Engineer: The target is a PemK/MazF family toxin from a type II toxin-antitoxin system in Actinomycetota: MRGELQWAEFVHDDGTVKRRPVLELSALELTAPFVVPATTTVRGLPSEVSLAGYGVRGVLNTLAAGPIRRDSLVEVIGFVDQPLLDEVCAALAWTTGCR

The starting design is an 84-residue minibinder: MELSDEEIEKELEEFFSDFGMTPEEIEEYAKKVFDSDEPLTEEQIFILRANLLYNLFKSGLLTKNQVKGIRSSRERFKEYLKRR

How does it sit?

Analyst: Its third helix lies against target Phe34, Leu63, Ala65 to Pro67, Thr95 and Thr96. The second helix and following loop meet a patch including target Arg20, Thr41 and Arg43, while the fourth helix reaches target Thr96 and Cys98. All structures and changes in binding discussed here are computed, and none is confirmed by measurement.

Engineer: What does changing binder asparagine 65 to histidine do in the fourth helix?

Analyst: It is predicted to be neutral. Histidine rests against target Cys98, which asparagine only grazes, but the starting design remains the current lead.

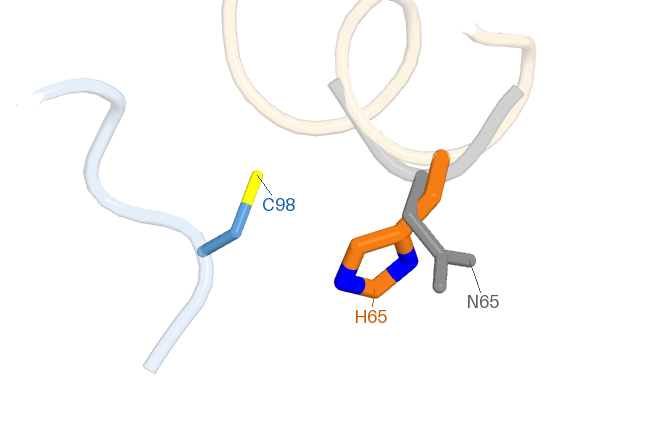
Asparagine 65 to histidine near target Cys98, with the old side chain gray, the new one orange and target residues blue. Dashes in these pictures mark polar contacts in a single prediction; the description keeps to bonds found in a majority of the models.

Engineer: And leucine 61 to methionine, in the loop before that helix?

Analyst: This is also predicted to be neutral and is not kept. Either hydrophobic side chain covers target Phe34.

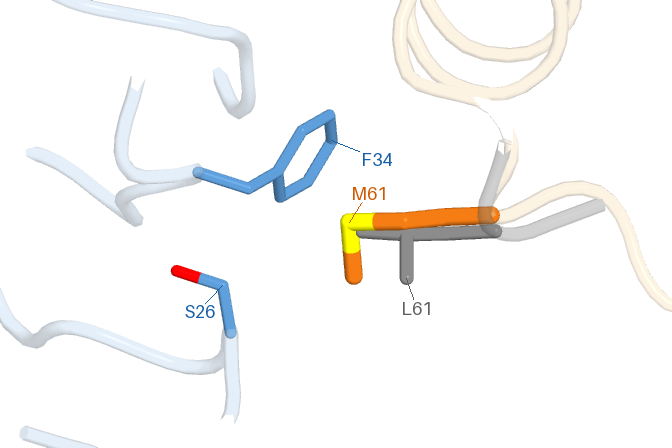
Leucine 61 to methionine, with target Ser26 and Phe34.

Engineer: What about aspartate 37 to glutamate, in the loop after the second helix?

Analyst: The predicted effect is negligible, so aspartate stays. The longer acid gives up a hydrogen bond to target Thr41, suggesting that this bond contributes little.

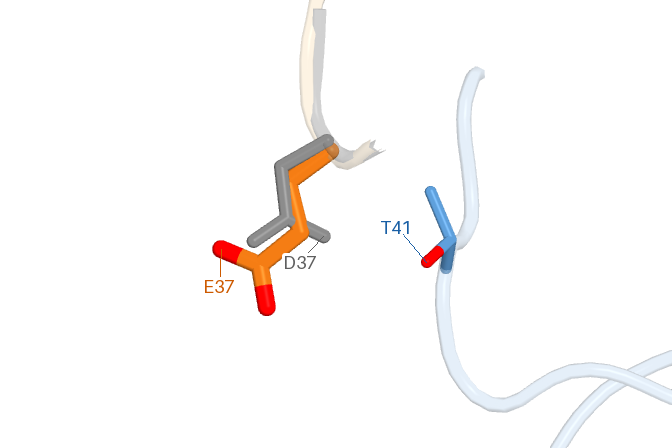
Aspartate 37 to glutamate beside target Thr41.

Engineer: How does leucine 61 to tryptophan fare?

Analyst: The predicted effect is negative, and leucine stays. Tryptophan reaches target Leu25 and Ser26 as well as Phe34, but binder Arg49 and Asn55 lose some packing. Since methionine is tolerated, the bulky ring may be shifting the neighboring helix.

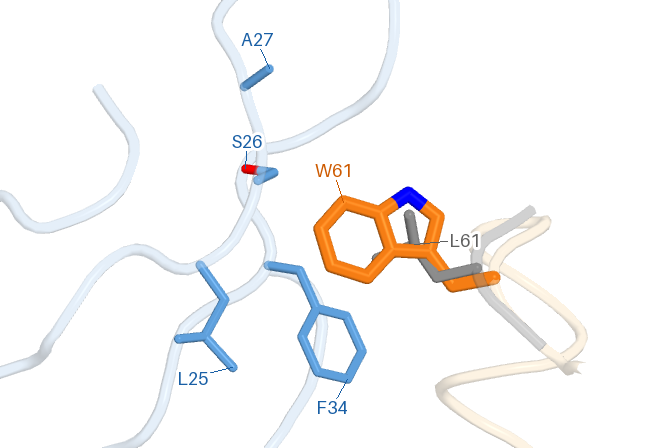
Leucine 61 to tryptophan, with target Leu25, Ser26, Ala27 and Phe34.

Engineer: In the third helix, what about asparagine 55 to lysine?

Analyst: It is predicted to be beneficial, and this design becomes the current lead. Lysine preserves contact with target Phe34, Gly66 and Pro67 and the hydrogen bond to the Ala65 backbone. Binder Leu52 trades target Leu92 for target Phe34. Lysine's long hydrocarbon stem may suit this nonpolar patch, though the contacts show no clear cause.

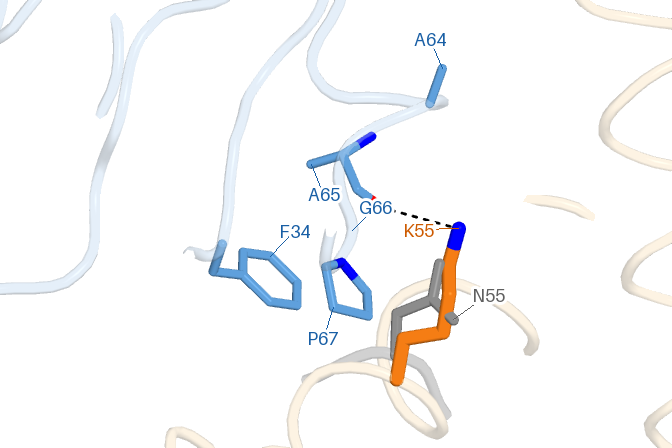
Asparagine 55 to lysine, with target Phe34 and Ala64 through Pro67.

Engineer: And leucine 48 to isoleucine, in the same helix?

Analyst: That is predicted to be deleterious and is dropped. Both residues touch target Leu63, but binder Lys55 comes away from target Phe34. Branching closer to the backbone may fit this spot less well.

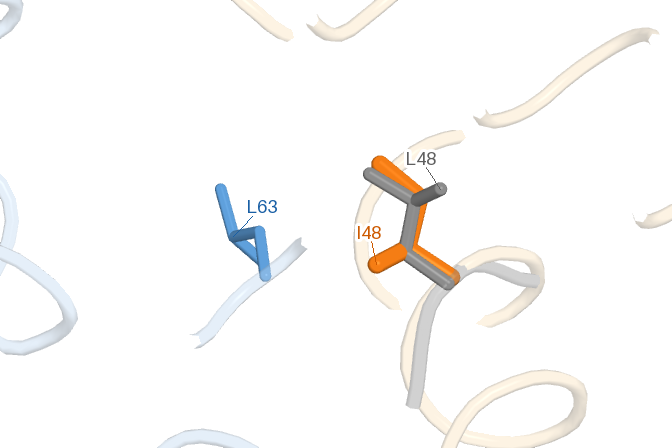
Leucine 48 to isoleucine beside target Leu63.

Engineer: Next door, what does arginine 49 to glutamine do?

Analyst: The predicted effect is neutral, so arginine stays. Glutamine holds target Thr95 but lets go of Trp94, Thr96 and Gly97. A new hydrogen bond from binder Ser72 to the target Gly97 backbone may compensate.

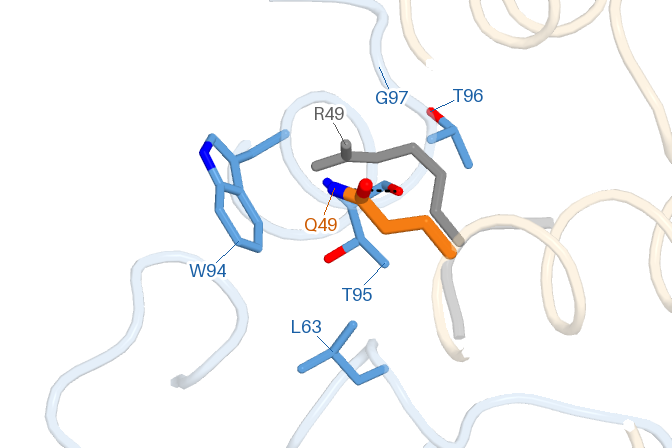
Arginine 49 to glutamine, with target Leu63 and Trp94 through Gly97.

Engineer: And arginine 76 to glutamine, in the fourth helix?

Analyst: It too is predicted to be neutral and is set aside. Arginine only skims target Gly97 and Arg99 here, and glutamine skims Gly97, so little changes locally.

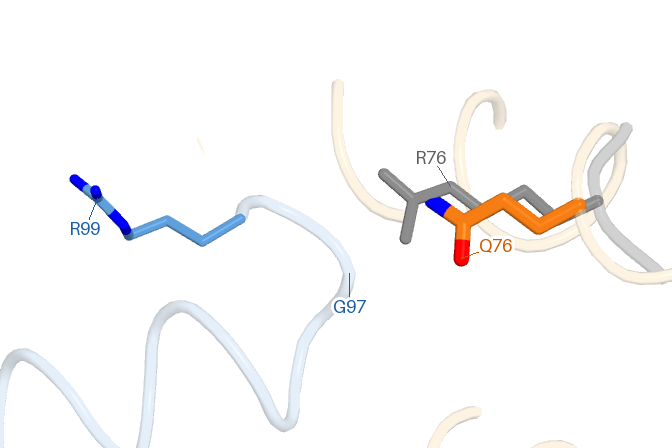
Arginine 76 to glutamine near target Gly97 and Arg99.

Engineer: What about the binder's own phenylalanine 34 to leucine, in the second helix?

Analyst: The predicted effect is strongly positive, and Leu34 joins Lys55 in the current lead. The ring lies against target Pro37, Thr39, Asn61 and Ala64, whereas leucine settles on Leu63 and Ala64. A smaller aliphatic group may seat more comfortably, even though it touches less of the target.

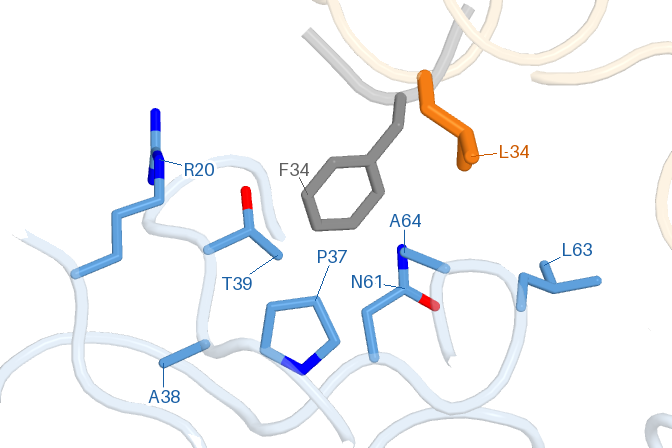
Binder phenylalanine 34 to leucine, with target residues including Pro37, Thr39, Asn61, Leu63 and Ala64.

Engineer: How does glutamine 66 to tryptophan fare in the fourth helix?

Analyst: It is predicted to be strongly deleterious, so glutamine stays. Tryptophan keeps target Thr96 but loses Cys98. Binder Arg49 also loses packing, and binder Arg76 loses a hydrogen bond it now makes to the target Gly97 backbone. The ring may crowd the target's tail, despite a new bond there from binder Ser73.

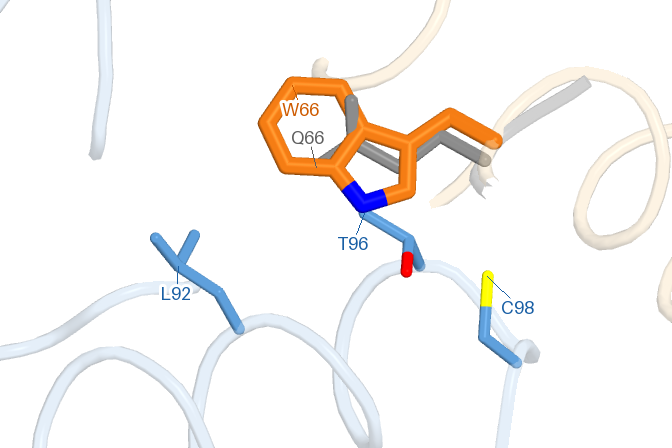
Glutamine 66 to tryptophan, with target Leu92, Thr96 and Cys98.

Engineer: Further along that helix, what about serine 73 to alanine?

Analyst: The predicted effect is strongly negative, and the substitution is discarded. Serine brushes target Thr96 and Gly97, while alanine makes no lasting contact. So small a change does not explain so large an effect.

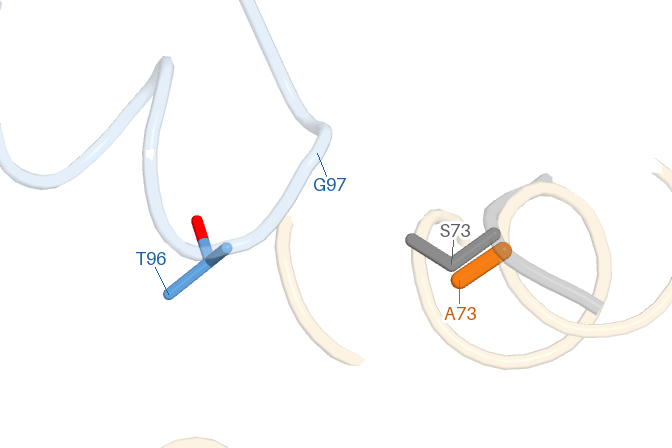
Serine 73 to alanine near target Thr96 and Gly97.

Engineer: And glutamate 38 to glutamine, in the loop after the second helix?

Analyst: That design is predicted to be neutral and is not adopted. The hydrogen bond to target Arg43 uses the binder's backbone, which is probably why the charge is dispensable.

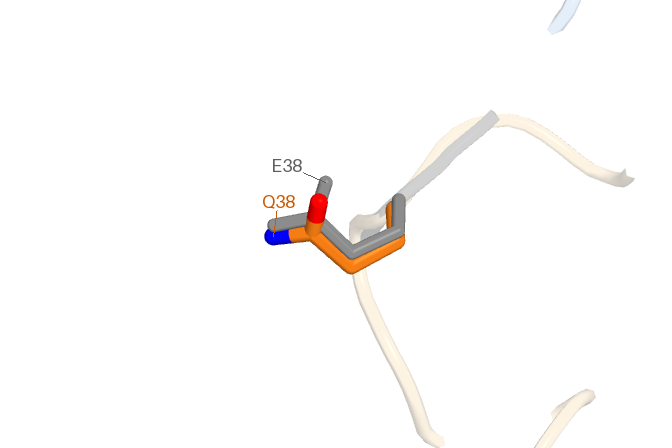
Glutamate 38 to glutamine, with no target residue close enough to draw.

Engineer: What does leucine 53 to asparagine do in the third helix?

Analyst: It is predicted to be strongly deleterious, so leucine stays. Asparagine still touches target Thr96 and adds a bond to its backbone, but binder Arg49 loses target Thr96 and Gly97, and binder Arg76 loses its Gly97 bond. The new bond may not repay the cost of burying a polar amide.

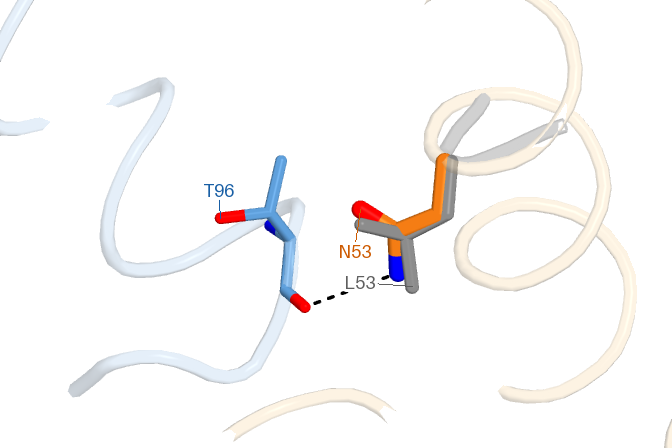
Leucine 53 to asparagine beside target Thr96.

Engineer: And its neighbor, leucine 52 to valine?

Analyst: The predicted effect is positive, and Val52 enters the current lead. Valine keeps target Thr95 and exchanges target Phe34, Ala65 and Thr96 for Leu63. Binder Ile45 gains target Leu45, although binder Lys55 loses its backbone bond. The shorter side chain may let the helix settle differently.

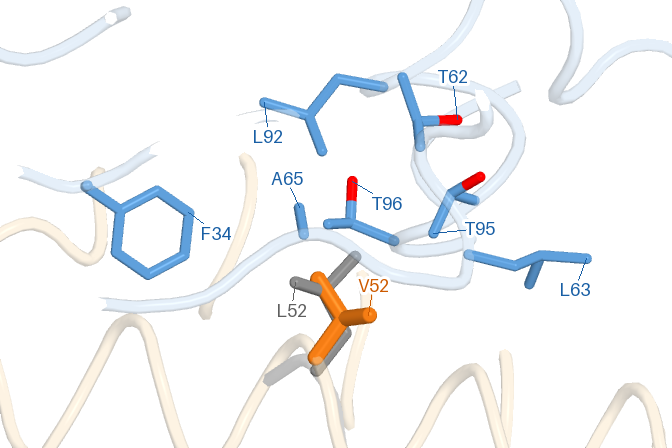
Leucine 52 to valine, with target residues including Phe34, Leu63, Ala65, Thr95 and Thr96.

Engineer: What about arginine 76 to tyrosine?

Analyst: Its predicted effect is negative, so arginine stays. In the current lead, arginine bonds to the target Arg99 backbone, while tyrosine finds no stable partner. Binder Ile45 and Ser72 lose contacts too. Given the earlier tolerance of glutamine, the ring may matter more than the lost charge.

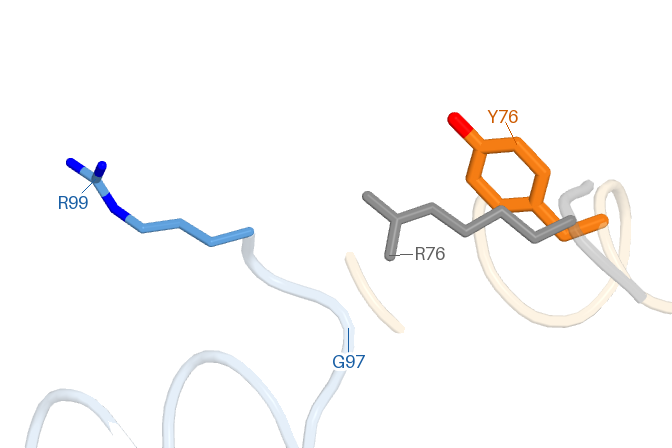
Arginine 76 to tyrosine near target Gly97 and Arg99.

Engineer: How does arginine 49 to glutamine fare on this lead?

Analyst: Again it is predicted to be neutral and is not kept. Glutamine still lies against target Thr95 and bonds to the Trp94 backbone, which may suffice. Binder Arg76 loses its bond to target Arg99 without evident cost.

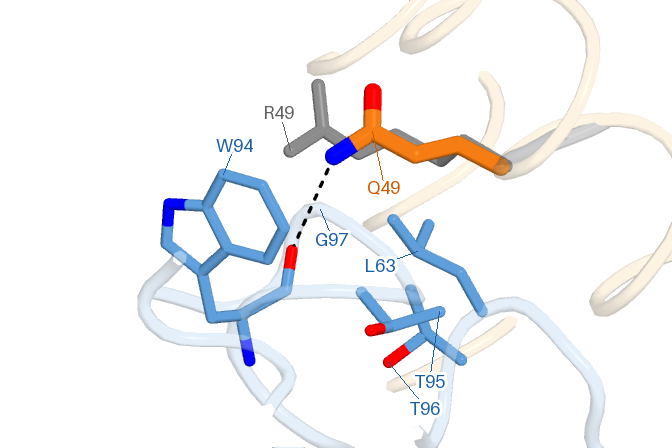
Arginine 49 to glutamine, with target Leu63, Trp94, Thr95, Thr96 and Gly97.

Engineer: And lysine 64 to aspartate, in the fourth helix?

Analyst: The charge reversal is predicted to be neutral, and lysine stays. Neither side chain engages the target consistently.

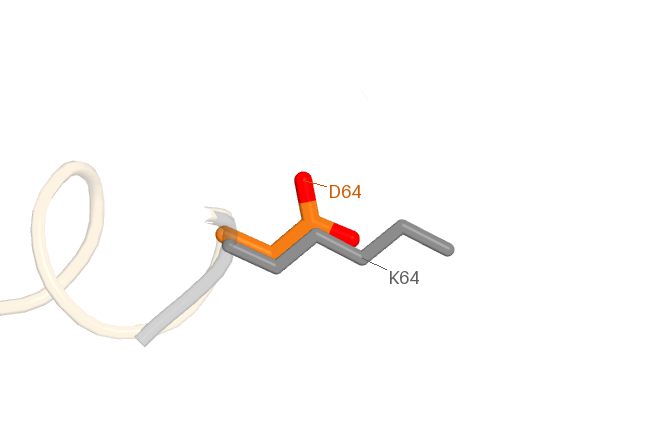
Lysine 64 to aspartate, with no target residue near enough to show.

Engineer: What does serine 73 to isoleucine do?

Analyst: The predicted effect is neutral, leaving serine in place. Isoleucine presses against target Thr96 and Gly97, while binder Ser72 loses its bond to Gly97. Reaching this surface, which alanine fails to do, may matter more than having a hydroxyl, though those designs build on different leads.

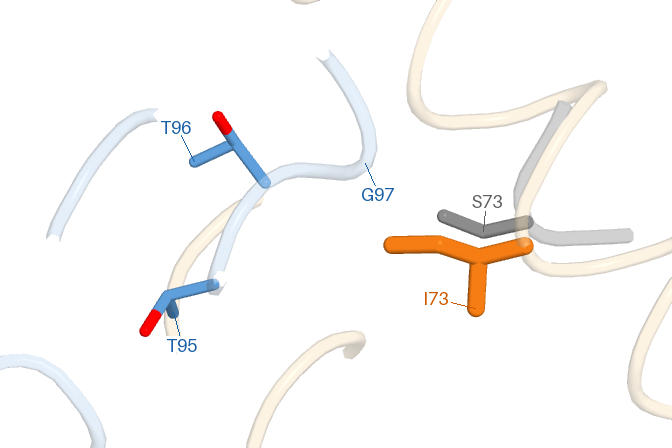
Serine 73 to isoleucine, with target Thr95, Thr96 and Gly97.

Engineer: And valine 33 to alanine, in the second helix?

Analyst: It is predicted to be neutral and is not carried forward. Valine hardly reaches target Arg43 in this lead, and alanine's backbone bonds to it, but with no net gain.

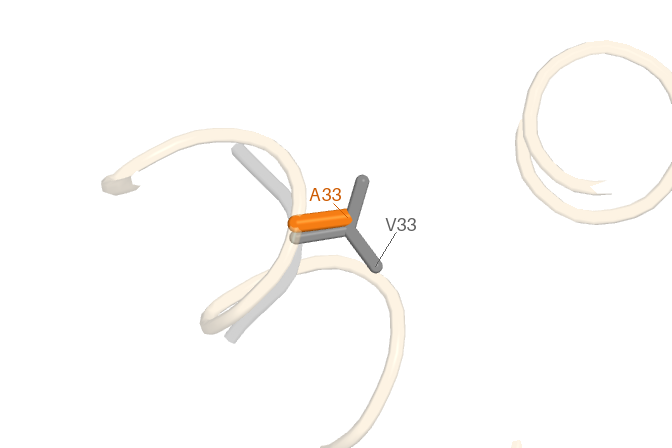
Valine 33 to alanine, with no target residue within drawing range.

Engineer: Which design comes out best?

Analyst: The one combining phenylalanine 34 to leucine, leucine 52 to valine and asparagine 55 to lysine: MELSDEEIEKELEEFFSDFGMTPEEIEEYAKKVLDSDEPLTEEQIFILRANVLYKLFKSGLLTKNQVKGIRSSRERFKEYLKRR

Relative to the start, the predicted effect is strongly positive, and the interface is modelled with confidence.

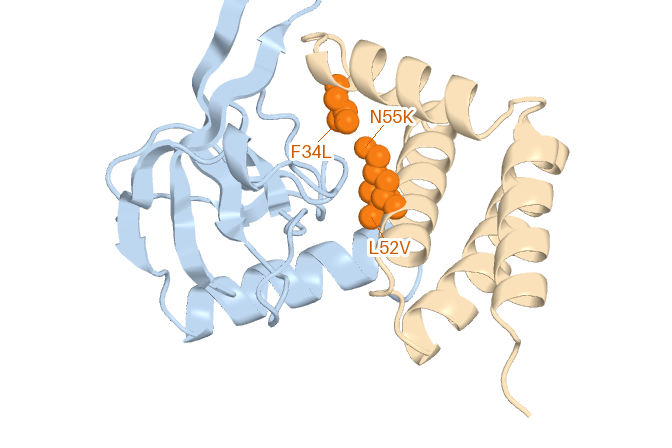
The final complex, with the target pale blue, the binder pale orange and side chains that differ from the start as orange spheres.

Engineer: So what does this target want from a binder?

Analyst: The predictions favor aliphatic side chains of particular shapes around target Leu63, Ala64, Thr95 and Thr96: leucine at binder positions 34, 48 and 53, and valine at 52. Target Phe34 is covered by binder Lys55, Leu56 and either leucine or methionine at 61.

The polar contacts largely involve backbone. Binder Ser36 and Glu38 offer theirs to target Arg43, while binder Arg49, Ser72 and Arg76 bond to the backbone of the target's tail. Near that tail, the predictions favor keeping binder Gln66, and accept arginine or glutamine at 49 and serine or isoleucine at 73.

They disfavor large aromatic residues at binder positions 34, 61, 66 and 76, along with isoleucine at 48, asparagine at 53 and alanine at 73. Side-chain fit appears to count for more than simply adding contacts.